Scientist: The target is an HTH marR-type domain-containing protein.

Target sequence: MMSVEQKHHPEEWFFLHNFDIDKVFSTIQRADYLILYYIKMQAEQHPDSKVYLADLAAVMGLKVTELSKAVEKLQDKGFVAWKTDREAGRTYVELSSKAVELMAEERAFMQRCYARLRAELGDEELHRAVSTMQSVTAILKDEREHSGV

Starting binder: SSSSDEDDEDFLQFLKFLGENFFISILKVLDLFSSPPPKNEDEKKEYDKKLDKALDKMEAIYKFFKVLLDGDFDSPENKKIIFKFLKVIFKN

The two are predicted to dock like this:
Amino acid sequence: MMSVEQKHHPEEWFFLHNFDIDKVFSTIQRADYLILYYIKMQAEQHPDSKVYLADLAAVMGLKVTELSKAVEKLQDKGFVAWKTDREAGRTYVELSSKAVELMAEERAFMQRCYARLRAELGDEELHRAVSTMQSVTAILKDEREHSGV
Amino acid sequence: SSSSDEDDEDFLQFLKFLGENFFISILKVLDLFSSPPPKNEDEKKEYDKKLDKALDKMEAIYKFFKVLLDGDFDSPENKKIIFKFLKVIFKN
Repeated sequence: MMSVEQKHHPEEWFFLHNFDIDKVFSTIQRADYLILYYIKMQAEQHPDSKVYLADLAAVMGLKVTELSKAVEKLQDKGFVAWKTDREAGRTYVELSSKAVELMAEERAFMQRCYARLRAELGDEELHRAVSTMQSVTAILKDEREHSGV
Repeated sequence: SSSSDEDDEDFLQFLKFLGENFFISILKVLDLFSSPPPKNEDEKKEYDKKLDKALDKMEAIYKFFKVLLDGDFDSPENKKIIFKFLKVIFKN
């Protein structure tokens, strides 16, 4: 019988399992989900400042009213907290602890993917595969330059 | 069945998703190259937009694989690559 104390179980992969685009986005618009990563980036780039709603809207190229609707939905789903900075007279947003924890588990999954890829294929095979994808992309970009005029 | 088997299946689905999107984007570029050339400024803008979208997706995917091979998900440069990848995947 497995111990319940092993809380690092399959539910920790929910965020990455829902990384399956078709499954995850049946309930969340892609633009709403992207807002979480904008909040994370703003907080990391400006650690001594709150992520004010107006500044976030400007960075994302959205109207404040559009962002407000999406933030409200994310708060209802438990991903963000929408708060007031009374000294500044401005509203700001924070990632919930649930969102932070899920993002940490996503990073851990990516680290295991990295370890598994290296263990199964080795560095030379993996770098060759990525180099091939890069070359294909470059060839098509170069062909685009020649397809004009 | 162990928990590592579920991680393996999720990992394979993730790789399949990335590979399919990279391949589909190649097909979209090739289809655009085989289409009649744009005849006016409006058609050229739409043509370029479709090409940009497909090529940006290809680039975001292979650069994301580079982040996986680096194994460093905390560096500022790799965080930017991850963020751009998510923007490309999550935009219409």

Colleague: All structures and binding effects here, however plausible, are computed rather than measured.

Scientist: The first round makes Y62Q in the binder's second helix. What happens?

Colleague: Predicted binding is essentially unchanged, so we keep the starting design. Y62 lies against the target's M133, Q134 and T137. Glutamine gives up T137 but still reaches M133 and adds a hydrogen bond to Q134, which may offset the loss of the ring.

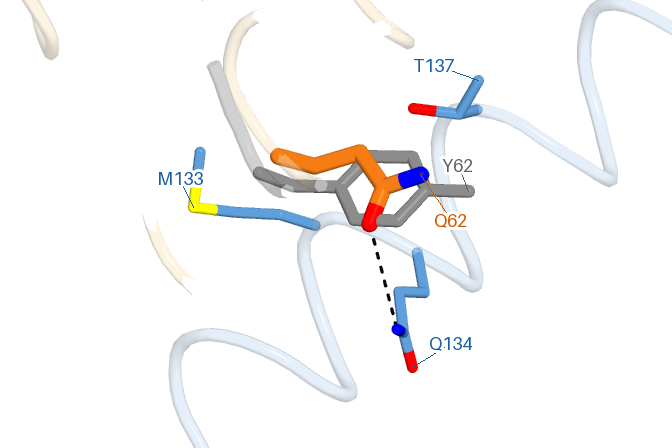
Y62Q beside target M133, Q134 and T137, with the old side chain gray, the new one orange and target residues blue. Here and below, any dashes link polar atoms that lie close in one sampled model; the text counts only contacts that most of the models share.

Scientist: What about L69E, further along that helix?

Colleague: It is predicted to bind better and becomes the working design. Leucine touches the target's L126, H127 and V130. Glutamate leaves V130, keeps the other contacts and hydrogen-bonds to H127, so a polar partner for that histidine seems useful. Nearby, binder L68 gains contact with target L117, and binder F73 with target Y114, which may also help.

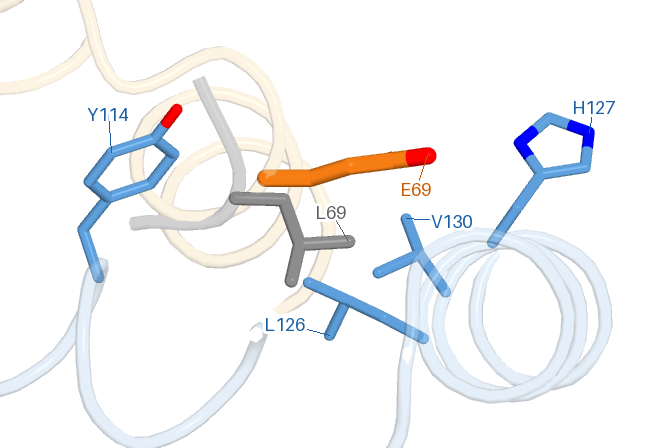
L69E with target Y114, L126, H127 and V130.

Scientist: And F17R, in the binder's first helix?

Colleague: The predicted effect is negative, so F17 stays. Its ring rests against F19 in a target loop, whereas arginine forms a salt bridge with target D22 instead. Binder F11 and F14 also rearrange, losing target L117 and C113 respectively while finding other partners. An exposed salt bridge probably cannot repay the lost hydrophobic contact.

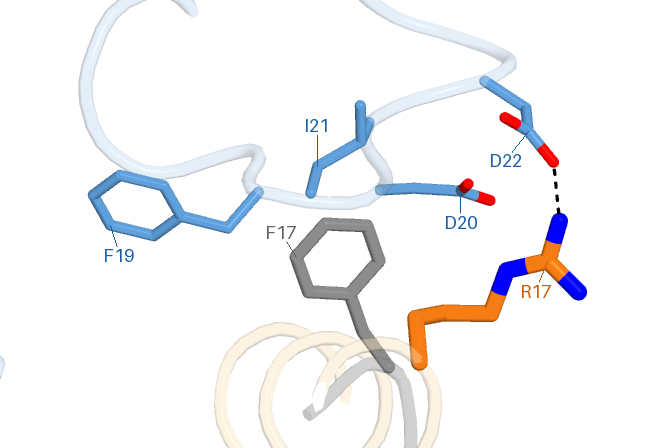
F17R with target F19, D20, I21 and D22.

Scientist: Suppose we return to binder position 69 with E69P.

Colleague: That is a far poorer predicted binder, and we retain E69. Proline loses the hydrogen bond to target H127 and the contact with L126. It meets target Y114 instead, both by touch and through a backbone hydrogen bond. Since leucine also lacks the H127 bond, I suspect an additional cost: proline has no backbone amide hydrogen and may distort the second helix.

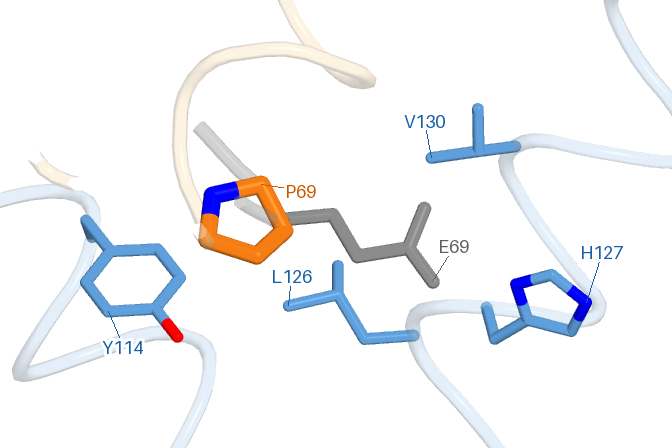
E69P with target Y114, L126, H127 and V130.

Scientist: How does D48N fare, in the same binder helix?

Colleague: It is predicted to be tolerated, without improving on the working design. The aspartate's salt bridge with target R144 becomes a hydrogen bond from asparagine. Binder D52 also pairs with that arginine, which may explain why the charge at 48 is dispensable.

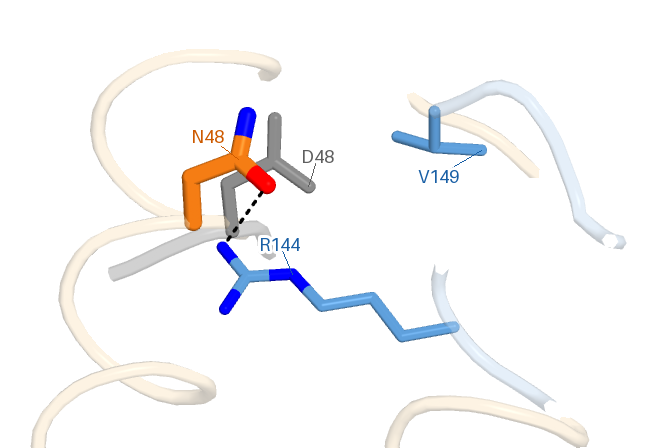
D48N with target R144 and V149.

Scientist: What does K79E do in the binder's third helix?

Colleague: It is predicted to boost binding, and it joins L69E in the working design. Lysine forms a salt bridge with target E44, while glutamate pairs with target K40. That leaves it close to the like charge of E44, so the local contacts alone don't explain the gain. Changes further away may contribute, including a hydrogen bond from binder K66 to target Q134.

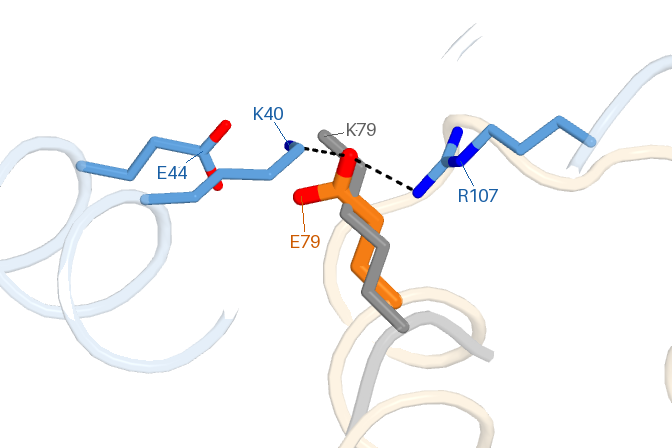
K79E with target K40, E44 and R107.

Scientist: What comes of D10G in the binder's first helix?

Colleague: The predicted effect is neutral, and we leave D10 in place. Aspartate leans on target F109, which glycine only grazes. Removing the side chain costs so little that this contact is probably peripheral.

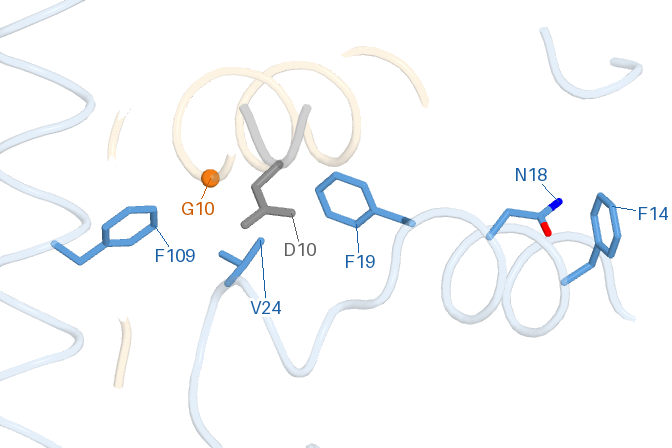
D10G with target F14, N18, F19, V24 and F109.

Scientist: And Y62E, back in the binder's second helix?

Colleague: Predicted binding stays about level, so tyrosine remains. Like glutamine, glutamate keeps target M133 and Q134, hydrogen-bonds to the latter and loses T137. Binder K66 meanwhile loses its own bond to Q134. This position apparently accepts either a broad ring or a long polar side chain.

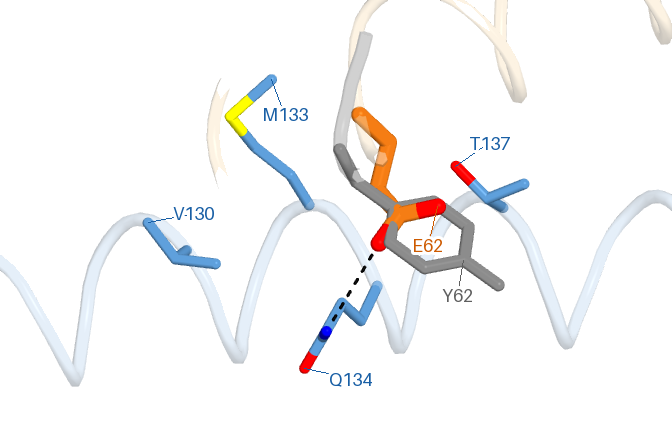
Y62E with target V130, M133, Q134 and T137.

Scientist: What if binder position 10 gets a leucine, D10L?

Colleague: It is predicted to bind about as well, and isn't carried forward. Leucine maintains the contact with target F109 and also reaches K23. With aspartate, glycine and leucine all performing similarly, the side chain here seems to matter little.

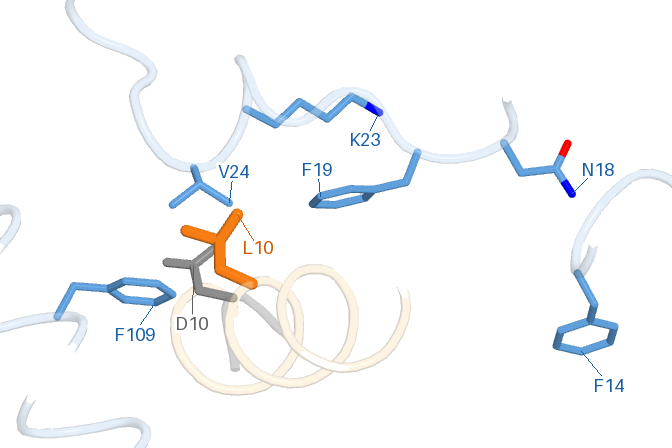
D10L with target F14, N18, F19, K23, V24 and F109.

Scientist: Next is F83I, in the binder's third helix.

Colleague: That substitution is predicted to diminish binding, so we keep F83. Phenylalanine sits against the target's Y37, Y38 and M41, and isoleucine touches the same residues, although binder K87 loses Y38. The identity of the partners therefore explains little. My inference is that a broad, flat ring fits those tyrosines more closely than a smaller, branched side chain.

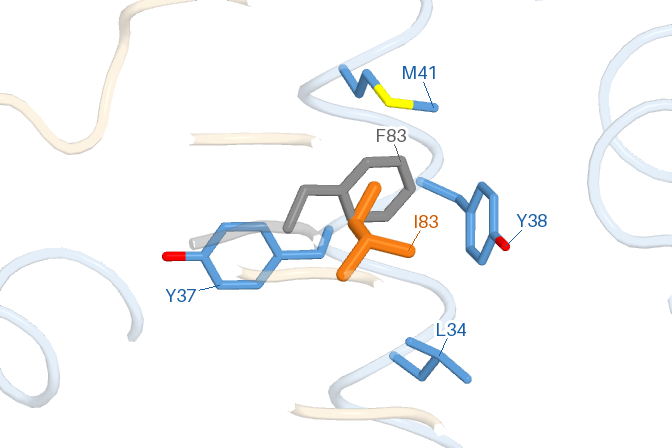
F83I with target L34, Y37, Y38 and M41.

Scientist: How about a polar residue there, F83Q?

Colleague: It too is predicted to bind worse, and is set aside. The binder shifts on the target, and glutamine leaves Y37, Y38 and M41 to lie against R30 and Y33, hydrogen-bonding to R30. Taken with isoleucine, this suggests that the aromatic ring helps seat the third helix.

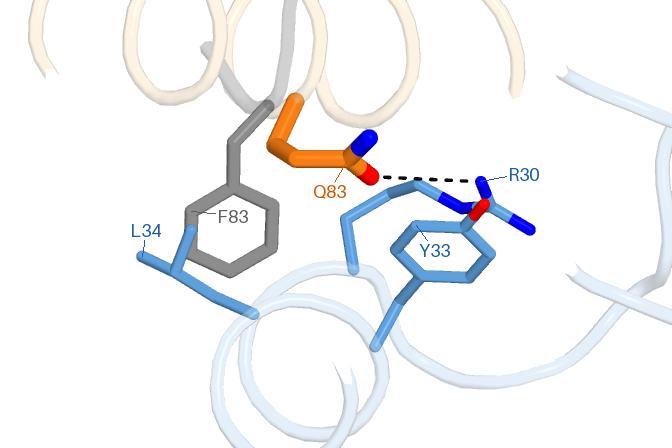
F83Q with target R30, Y33 and L34, the old binder overlaid on the new pose.

Scientist: What happens with D8F, near the binder's N-terminus?

Colleague: It is predicted to be advantageous, and enters the working design alongside L69E and K79E. Aspartate forms a salt bridge with target R116. Phenylalanine instead lies across C113, R116 and L117, while binder D5 takes over the salt bridge. The binder thus seems to cover more hydrophobic surface without leaving the arginine unpaired. Neighboring contacts adjust too, with binder F11 moving off target R116 and gaining M110.

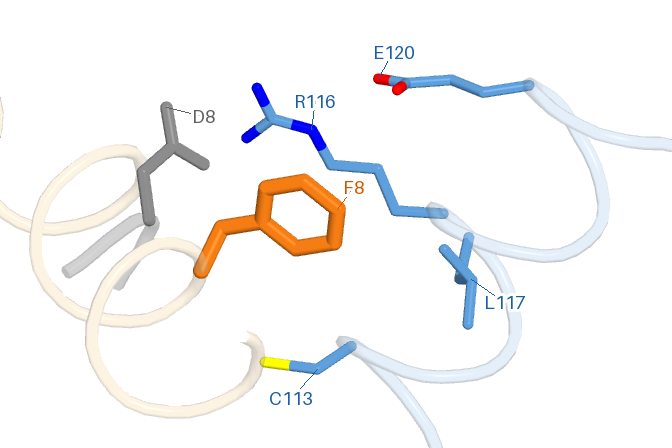
D8F with target C113, R116, L117 and E120.

Scientist: And I26M, later in that first helix?

Colleague: There is no clear predicted change, so I26 stays. Isoleucine touches target V136 and L140, and methionine only V136. Binder V29, L55 and M58 also cover L140, which perhaps cushions the loss.

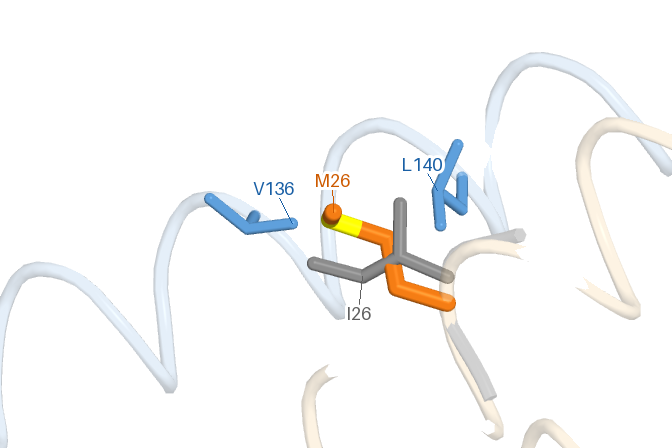
I26M with target V136 and L140.

Scientist: What does K66Q do in the binder's second helix?

Colleague: It is predicted to be tolerated but no better, and we keep lysine. K66 rests on target V130 and hydrogen-bonds to Q134. Glutamine preserves the bond and drops the V130 contact, suggesting that a positive charge isn't required here.

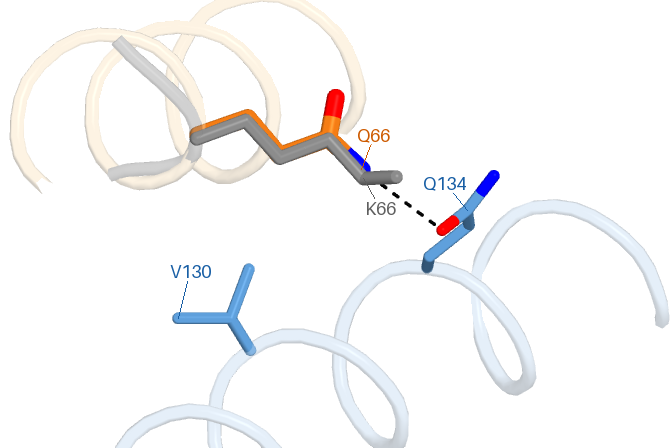
K66Q with target V130 and Q134.

Scientist: How does K80E turn out, in the binder's third helix?

Colleague: Predicted binding hardly moves, and the working design stands. K80 has no lasting contact with the target, and glutamate merely brushes its M41 and Q45. Unlike its neighbor at 79, this residue forms no salt bridge with either charge, which may be why the reversal matters so little.

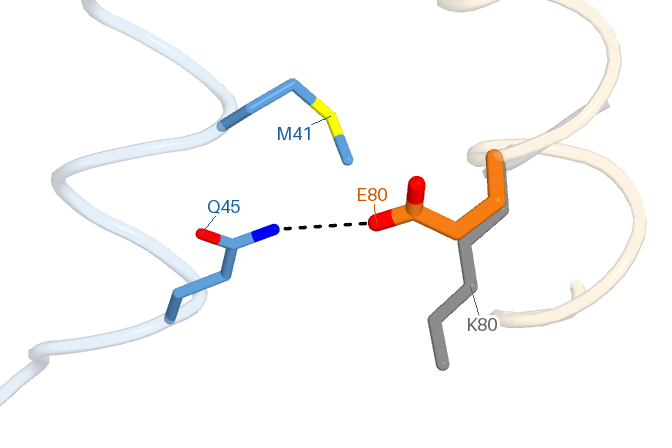
K80E with target M41 and Q45.

Scientist: And G71Q, in the loop after the binder's second helix?

Colleague: The predicted effect is negligible, so glycine stays. G71 hydrogen-bonds to target Q111 through its backbone. Glutamine keeps that bond and adds some contact with the same residue. The interaction appears to depend on the main chain, leaving room for a side chain without rewarding this one.

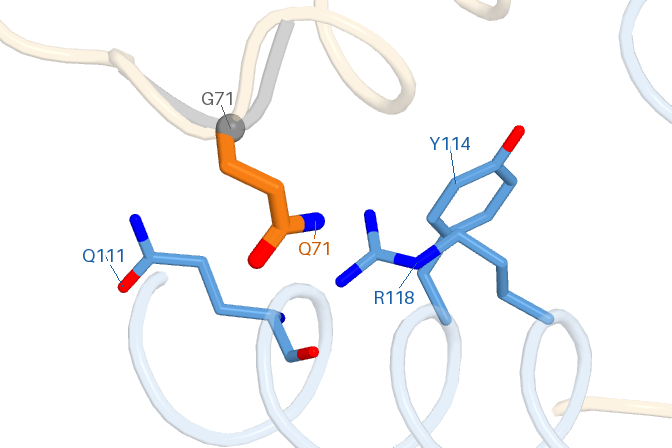
G71Q with target Q111, Y114 and R118.

Scientist: What about a larger ring in the binder's first helix, F22W?

Colleague: It is a comparable predicted binder, and we don't adopt it. Phenylalanine touches target M133, and tryptophan extends to V136 as well. Elsewhere, binder F11 loses target L117, binder F14 loses target F25, and binder F90 loses target Y33. Those losses may cancel any benefit from the extra reach.

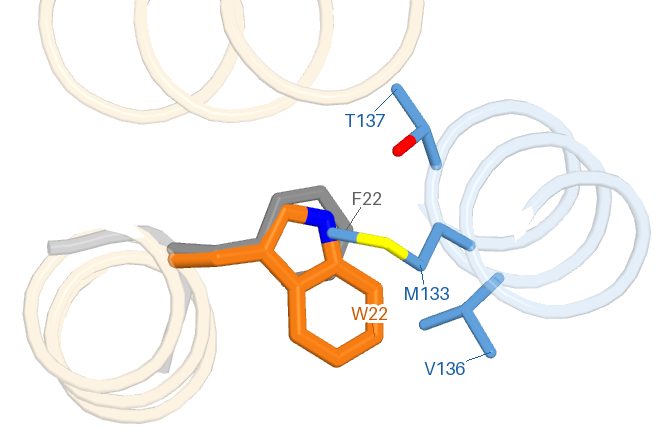
F22W with target M133, V136 and T137.

Scientist: And F22M at the same binder position?

Colleague: Again, predicted binding is much the same, and F22 remains. Methionine keeps the contact with target M133. Since phenylalanine, tryptophan and methionine all serve, a sizable hydrophobic side chain seems sufficient, aromatic or not.

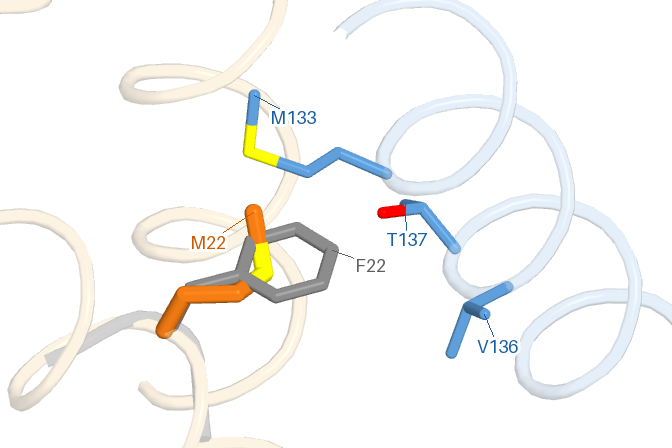
F22M with target M133, V136 and T137.

Scientist: Which design comes out best overall?

Colleague: The one carrying D8F+L69E+K79E. It is predicted to bind far better than the starting design, and its interface is modelled with confidence.

Final binder: SSSSDEDFEDFLQFLKFLGENFFISILKVLDLFSSPPPKNEDEKKEYDKKLDKALDKMEAIYKFFKVLEDGDFDSPENEKIIFKFLKVIFKN

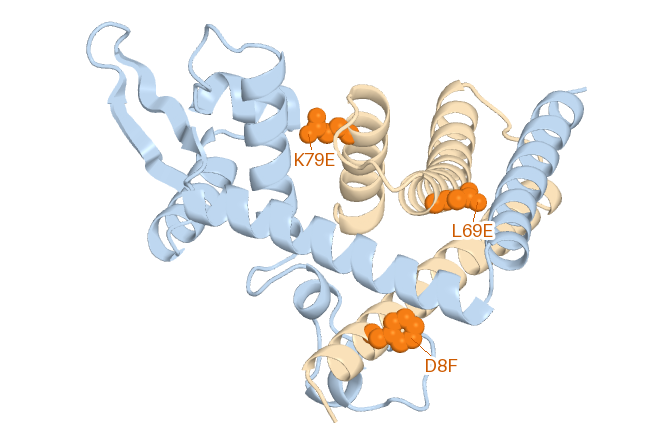
The whole final complex, with the target pale blue, the binder pale orange and side chains that differ from the start as orange spheres.

Scientist: So what does this target want from a binder?

Colleague: The predictions favor broad hydrophobic coverage, with aromatic rings at particular sites. Binder F8 covers target C113, R116 and L117, and F83 fits against target Y37, Y38 and M41. Binder F17, which lies on target I21 in the final model, does better than arginine. Binder F11, F14 and F90 also make extensive contacts, and L55 and M58 line the target helix around L140, though no round tests them directly.

Among polar residues, the predictions favor glutamate at binder position 69, facing target H127, and at 79, facing target K40. Acidic binder residues also meet the target's R107, R112, R116, K141 and R144, although D48 can give up its charge. Binder positions 22 and 26 accept the other hydrophobic residues tried, while 10, 62, 66, 71 and 80 allow changes with no clear gain.

The substitutions to avoid, by these predictions, are proline at binder position 69, arginine at 17, and a smaller aliphatic or polar residue at 83. Each forms a new hydrogen bond or salt bridge somewhere, or keeps its old partners, yet loses predicted binding, so a contact is best judged by its fit and by what it replaces.